# A nanobody against a DUF2185 protein

The target is a DUF2185 domain-containing protein from Bacillota, or possibly one domain of it.

Target sequence: MFGKKKVFEDLPNTMVLTTKEVIANKRGILFVSHDADDGMWQFHCGTDVDMEDAMMVALEEIIDFDPAITAIADLPLGWVAWREDITSPWKREEAN

Starting nanobody (VHH): EVQLVESGGGLVQAGGSLRLSCVASGITIEDDIMAWYRQPPGNERDWVATISNNGTAYADSVKGRFTVSRDNAKNTLYLQMNSLEPEDTATYYCWDKPNKIWGQGTLVTVSS

Structure prediction before any mutation:
Amino acid sequence: MFGKKKVFEDLPNTMVLTTKEVIANKRGILFVSHDADDGMWQFHCGTDVDMEDAMMVALEEIIDFDPAITAIADLPLGWVAWREDITSPWKREEAN
Amino acid sequence: EVQLVESGGGLVQAGGSLRLSCVASGITIEDDIMAWYRQPPGNERDWVATISNNGTAYADSVKGRFTVSRDNAKNTLYLQMNSLEPEDTATYYCWDKPNKIWGQGTLVTVSS
Repeated sequence: MFGKKKVFEDLPNTMVLTTKEVIANKRGILFVSHDADDGMWQFHCGTDVDMEDAMMVALEEIIDFDPAITAIADLPLGWVAWREDITSPWKREEAN
Repeated sequence: EVQLVESGGGLVQAGGSLRLSCVASGITIEDDIMAWYRQPPGNERDWVATISNNGTAYADSVKGRFTVSRDNAKNTLYLQMNSLEPEDTATYYCWDKPNKIWGQGTLVTVSS
């Protein structure tokens, strides 16, 4: 039986993108992007976010905020993951 | 035509300083998430620094030595590089994340 625990290959101090909605306002993470163009991870409370609210944090801060986020730690470059709410399974697709 | 043009690279001795500029045309960069990346010879492109409306962030290897800033009136992103080390030798690229535009790059060579 293969283990199902996943970890990010990125170092914990890797800087990633989120918004103050997630970090300051504690909104649950519902959309994740692993961007092919620049290699950046993004963690957002939905797909309709205001990029004026964008901020950089260490990846470990995201994991501390939502430890279950490691479920998508293997998301390939150029892919996105989304879920209906924080208790729903992740769905994955290639970014357009 | 939308483009980012980097300048200010060159040859500098270790311990020296350079200021890189990235002039944007065809877009306004004021609220954009923008970043500097660098590609050392024979290596992959590495993140250096990011600026957003909510602050700046830096790779550990450049913290305390490099400063990213922008001048919205000149539609220009800057990277001030101090205390340069030979390991900083790379082609430096400007990146505008919302529009997904890379600059052409400017070469920085740091000699010992």

The site spans target strands (M15, L17, D35, M40, Q42, A54 to M56), helical residues (K20, M51 to D53) and loops (N13, D37, D38, N96). Numbering runs sequentially along each chain and follows no antibody scheme.

All structures and binding changes here are computed, and none is measured. Each variant alters the nanobody and is compared with the current lead, initially the starting design.

## CDR2 and its surroundings

Q: N54 in CDR2 hydrogen-bonds to the backbone of target E52 and A54 and rests against A54. What happens to predicted binding in the N54->Q variant?

A: It likely falls sharply. No reliable complex emerges. Glutamine carries the same amide one carbon farther out, which may misplace it in this version of the loop.

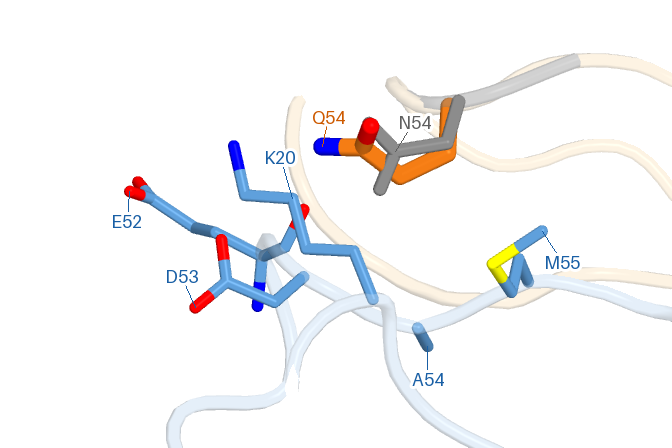
N54->Q laid onto the earlier pose near target E52 to M55, with the old side chain gray, the new one orange and target residues blue. Dashes in these pictures mark polar contacts in a single prediction; a bond that most other predictions lack is treated as absent in the text.

Q: D31 in CDR1 lies near the like-charged target E52, which N53 in CDR2 only grazes. With D31->P/N53->D, would the modelled binder hold on more firmly?

A: No, much less firmly, and its placement becomes uncertain. One acid leaves the vicinity of E52 but another arrives, and proline may distort CDR1. Either change could be responsible.

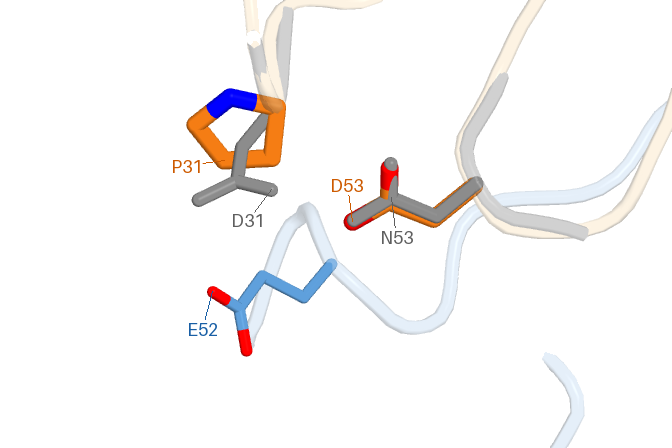
D31->P/N53->D laid onto the earlier pose beside target E52.

Q: N54 bonds to the target backbone, while A57 in CDR2 sits against target M15 and M56. Is the N54->S/A57->L variant predicted to bind worse?

A: Yes, far worse, with no dependable structure. Serine may be too short to reach the backbone, or leucine too bulky beside the methionines.

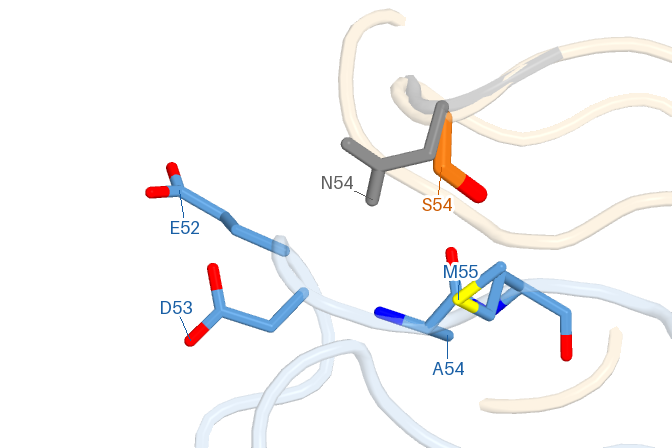
N54->S laid onto the earlier pose near target E52 to M55.

## The target's strands

Q: T50 in CDR2 contacts target M56. K97 in CDR3 lies along target L17, M40 and Q42 and forms salt bridges with D35 and D38. Is the target expected to be bound less tightly after T50->I/K97->R?

A: Yes, much less tightly, and the binding mode is unresolved. Arginine keeps the charge, but its broad, flat tip may not fit where lysine does. Isoleucine could also contribute.

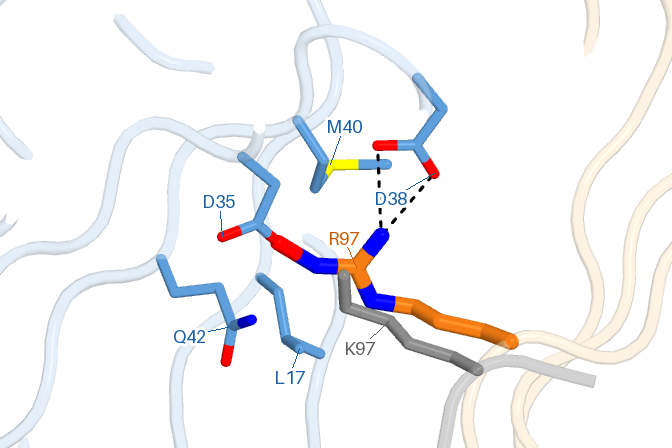
K97->R among target L17, D35, D38, M40 and Q42.

Q: T50 touches target M56, and N53 brushes target E52. Predicted gain, loss or no change from T50->I/N53->P?

A: A clear loss. I50 still meets M56, and P53 skims target M51 and E52, so the contacts do not explain it. The complex survives with isoleucine here, which hints that arginine did more of the damage in the previous variant.

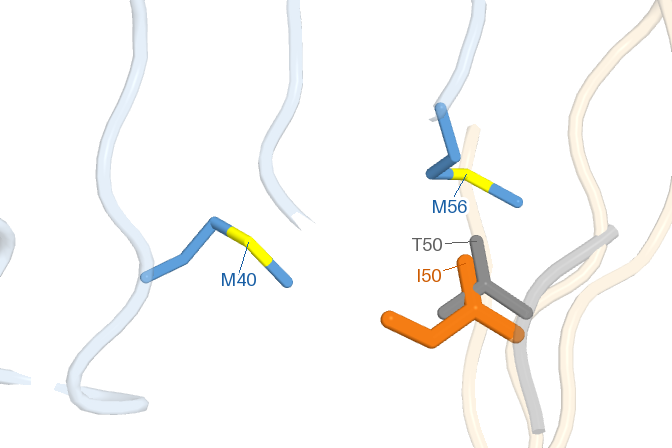
T50->I beside target M40 and M56.

Q: S52 in CDR2 hydrogen-bonds to the backbone of target A54. What happens to predicted binding in the S52->T variant?

A: It likely rises substantially. Threonine keeps the hydrogen bond and also nestles against A54. Its extra methyl group probably fills a small gap while the hydroxyl stays in place. This variant becomes the current lead.

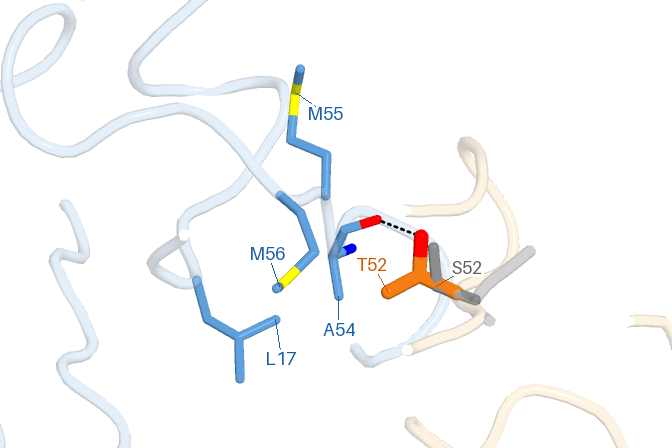
S52->T near target L17, A54, M55 and M56.

## The acidic loop and the hydrophobic patch

Q: K100 in CDR3 forms a salt bridge with target D37. With K100->R, would the modelled binder hold on more firmly?

A: No, about as firmly as before. Arginine makes the same salt bridge, suggesting that either positive side chain serves. The current lead keeps lysine.

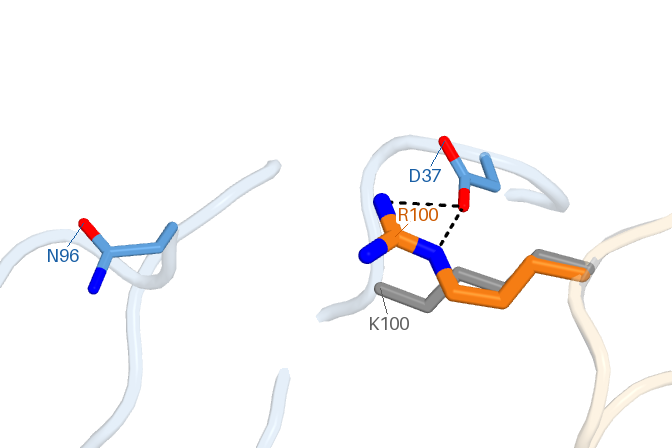
K100->R near target D37 and N96.

Q: I33 in CDR1 presses against target L17, M51 and A54. Is the I33->A variant predicted to bind worse?

A: Yes, far worse, and it has no trustworthy placement. Alanine probably cannot span this hydrophobic patch and leaves a cavity.

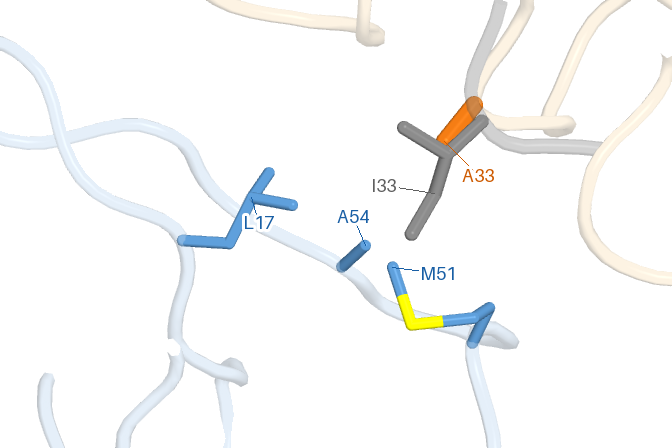
I33->A facing target L17, M51 and A54.

## CDR2 and CDR1 along target M51 to M56

Q: T50 rests on target M56. Is the target expected to be bound less tightly after T50->P?

A: Yes, much less tightly. P50 still touches M56, and binder T52 now does too. However, binder W47 loses M56, N54 loses its bond to the target D53 backbone, and K97 loses target M40. Proline lacks a backbone NH and may distort the strand leading into CDR2, shifting its neighbours.

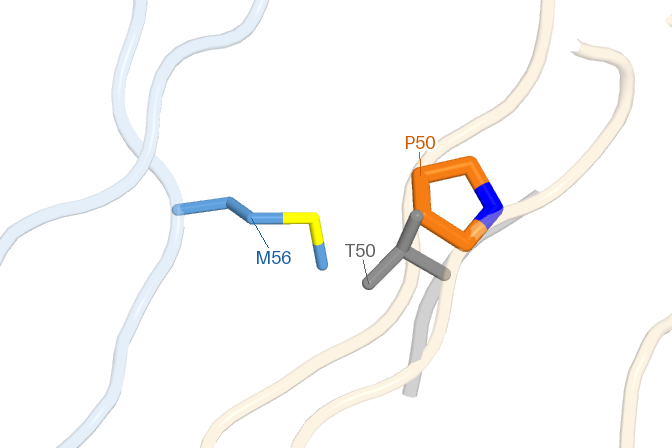
T50->P against target M56.

Q: T50 contacts target M56. In the current lead, N54 touches target K20 and A54 and bonds to the backbone of E52, D53 and A54. Predicted gain, loss or no change from T50->Y/N54->D?

A: A large loss. Y50 bonds to target D38 and touches M40 and M56, but D54 only contacts target M55. Binder T52 loses its hold on A54, and W47 loses M56. Aspartate cannot donate hydrogen bonds to backbone carbonyls and brings negative charge to an acidic stretch, though tyrosine's bulk may also be responsible.

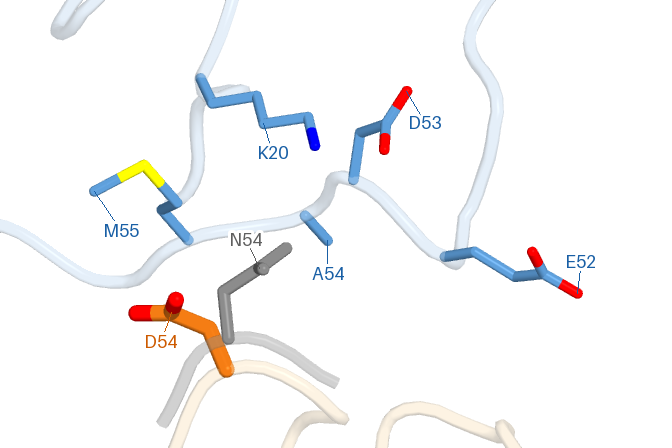
N54->D near target K20 and E52 to M55.

Q: T50 touches target M56, while T52 bonds to and sits against target A54. What happens to predicted binding in the T50->V/T52->F variant?

A: It likely drops steeply, leaving no credible complex. Both hydroxyls disappear, and phenylalanine is probably too large for the space beside A54. The two effects cannot be separated.

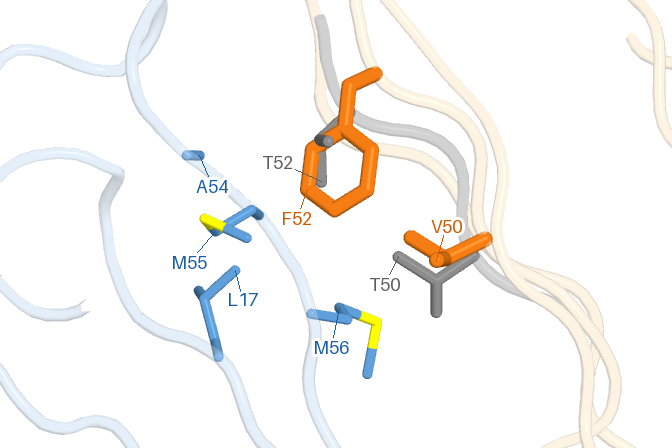
T50->V/T52->F near target L17, A54, M55 and M56.

Q: In the current lead, D31 makes only glancing contact with target M51. With D31->E, would the modelled binder hold on more firmly?

A: No, about as firmly as before. E31 approaches the like-charged target E52 at little apparent cost, perhaps because this position is peripheral. The current lead keeps aspartate.

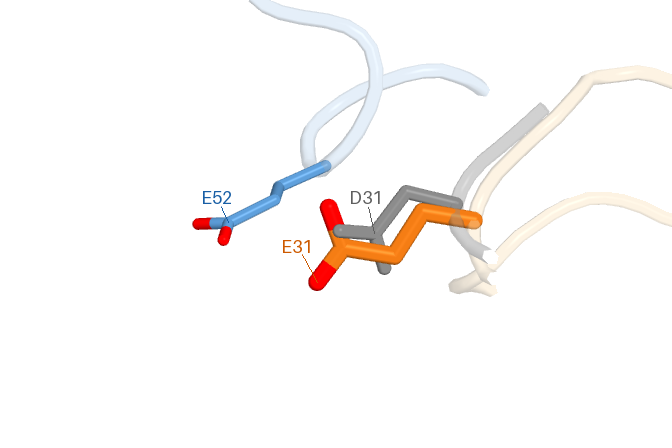
D31->E near target E52.

Q: A57 lies against target M15 and M56. Is the A57->V variant predicted to bind worse?

A: Yes, far worse. Valine touches both methionines, but binder T52 no longer nestles against target A54. N54 also loses its bond to the target D53 backbone, and framework D60 loses its bond to target N13. The larger side chain may wedge the surfaces apart.

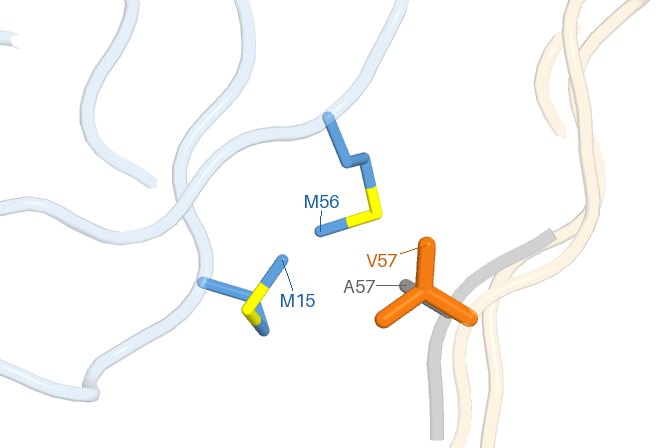
A57->V beside target M15 and M56.

Q: T50 meets target M56. Is the target expected to be bound less tightly after T50->Y alone?

A: Yes, much less tightly. Tyrosine again bonds to target D38 and touches M40 and M56, while binder D31 gains contact with E52 and T52 with M56. Yet binder W47 loses M56, N54 loses the D53 backbone, and K97 loses Q42. New contacts apparently fail to make up for disturbing the existing fit.

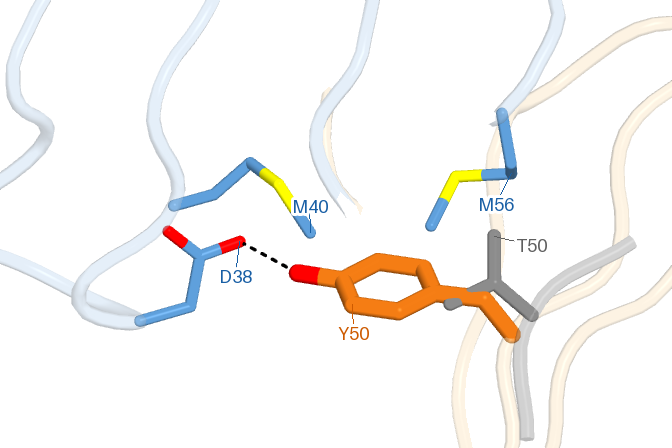
T50->Y among target D38, M40 and M56.

Q: T52 grips target A54, and A57 touches target M15 and M56. Predicted gain, loss or no change from T52->S/A57->N?

A: A large loss, with the complex poorly defined. Restoring serine undoes an earlier predicted gain, and asparagine puts a larger, polar group against the methionines. Both probably contribute.

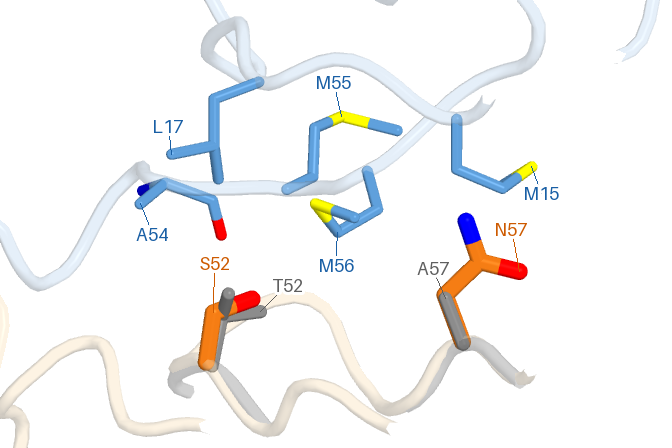
T52->S/A57->N laid onto the earlier pose near target M15, A54 and M56.

## The CDR2 tip and CDR3

Q: N54 bonds to the target backbone from E52 to A54 and touches K20 and A54, while K100 pairs with target D37. What happens to predicted binding in the N54->Q/K100->R variant?

A: It likely goes up clearly. Q54 bonds to the E52 backbone and lies along target D53, A54 and M55, while R100 keeps the salt bridge.

K100->R alone made little difference, which points toward glutamine or the combination. N54->Q fared badly in the starting design, so T52 or R100 may help the longer side chain find its place. Both changes enter the current lead.

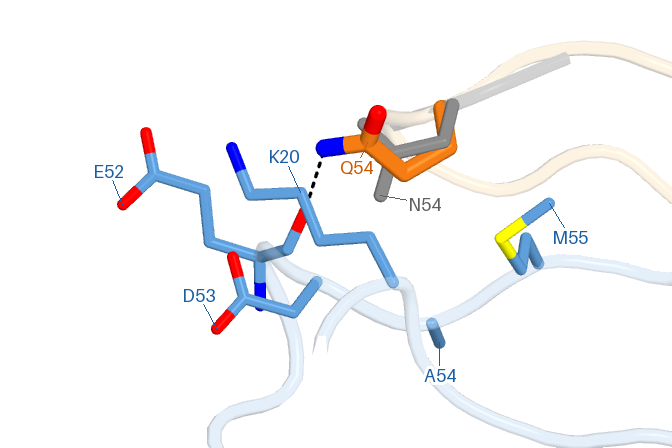
N54->Q near target K20 and E52 to M55.

Q: K97 bridges target D35 and D38 and touches L17, M40 and Q42. Its neighbour P98 contacts target M51. With K97->L/P98->K, would the modelled binder hold on more firmly?

A: No, much less firmly, and no convincing complex forms. Leucine cannot make the salt bridges, and a lysine one position along probably cannot restore them. Losing proline may also loosen CDR3.

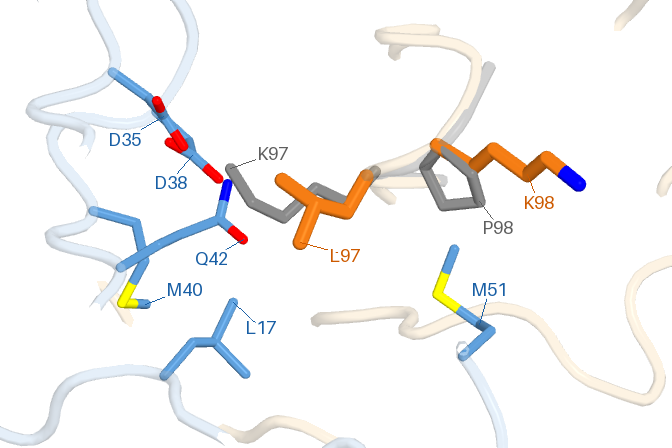
K97->L/P98->K laid onto the earlier pose near target D35, D38 and M51.

Q: K97 meets both the acids and the hydrophobic residues of this target pocket. Is the K97->F variant predicted to bind worse?

A: Yes, far worse, with no reliable placement. A ring might suit target L17 and M40, but it is bulky and would leave D35 and D38 without their positive partner.

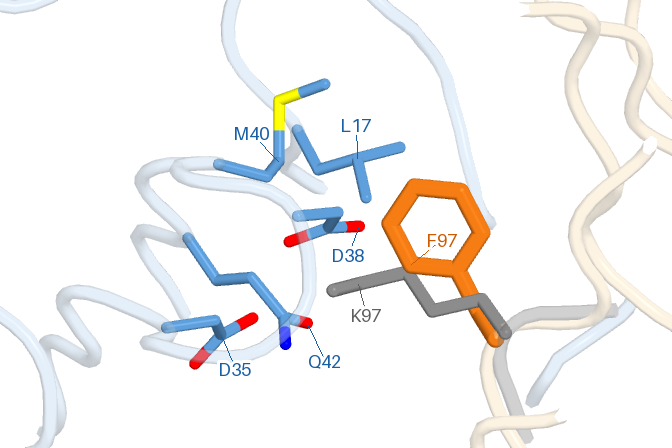
K97->F laid onto the earlier pose among target L17, D35, D38, M40 and Q42.

Q: R100 forms a salt bridge with target D37. Is the target expected to be bound less tightly after R100->N?

A: Yes, much less tightly, and the docking becomes uncertain. Lysine and arginine both reach D37, so short, neutral asparagine probably lacks the necessary charge and length.

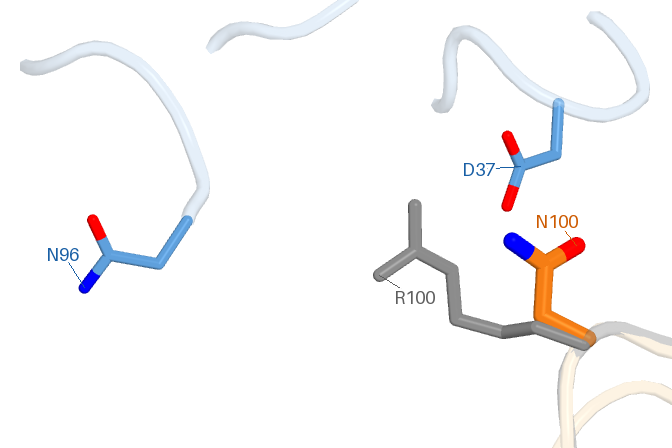
R100->N laid onto the earlier pose near target D37 and N96.

## What the target wants

The best design overall carries S52->T/N54->Q/K100->R. It is predicted to bind far better than the starting design, with a confidently modelled interface.

Final sequence: EVQLVESGGGLVQAGGSLRLSCVASGITIEDDIMAWYRQPPGNERDWVATITNQGTAYADSVKGRFTVSRDNAKNTLYLQMNSLEPEDTATYYCWDKPNRIWGQGTLVTVSS

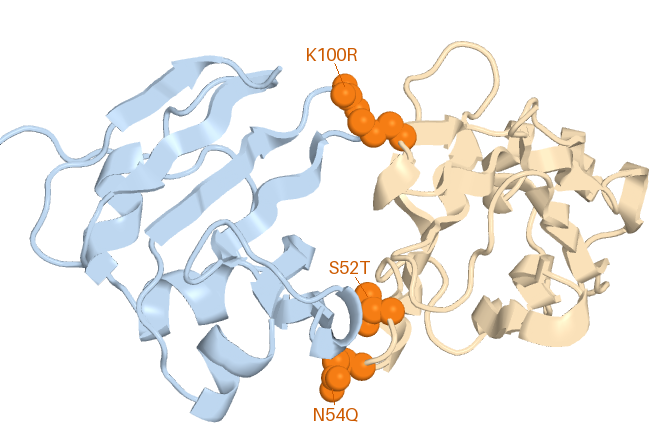
The whole final complex, with the target pale blue, the binder pale orange and side chains that differ from the start as orange spheres.

At the target's acidic cluster, the predictions favor positive charge from CDR3: lysine at binder position 97 for D35 and D38, and lysine or arginine at 100 for D37. Binder Y37, W95 and W102 also contact D38, and D60 bonds to target N13, though these positions were never varied.

On the hydrophobic surface, they favor a close fit. Binder I33 covers target L17, M51 and A54, while small T50 and A57 sit against M56 alongside W47. Along target E52 to M55, they favor threonine at binder position 52 and an amide at 54, with glutamine preferred only in the company of T52 and R100. Binder position 31 accepts either acid.

The predictions argue against shrinking I33, putting proline or bulk at 50, enlarging A57, or removing the positive charge at 97 or 100. An added contact is worth little if it displaces those around it.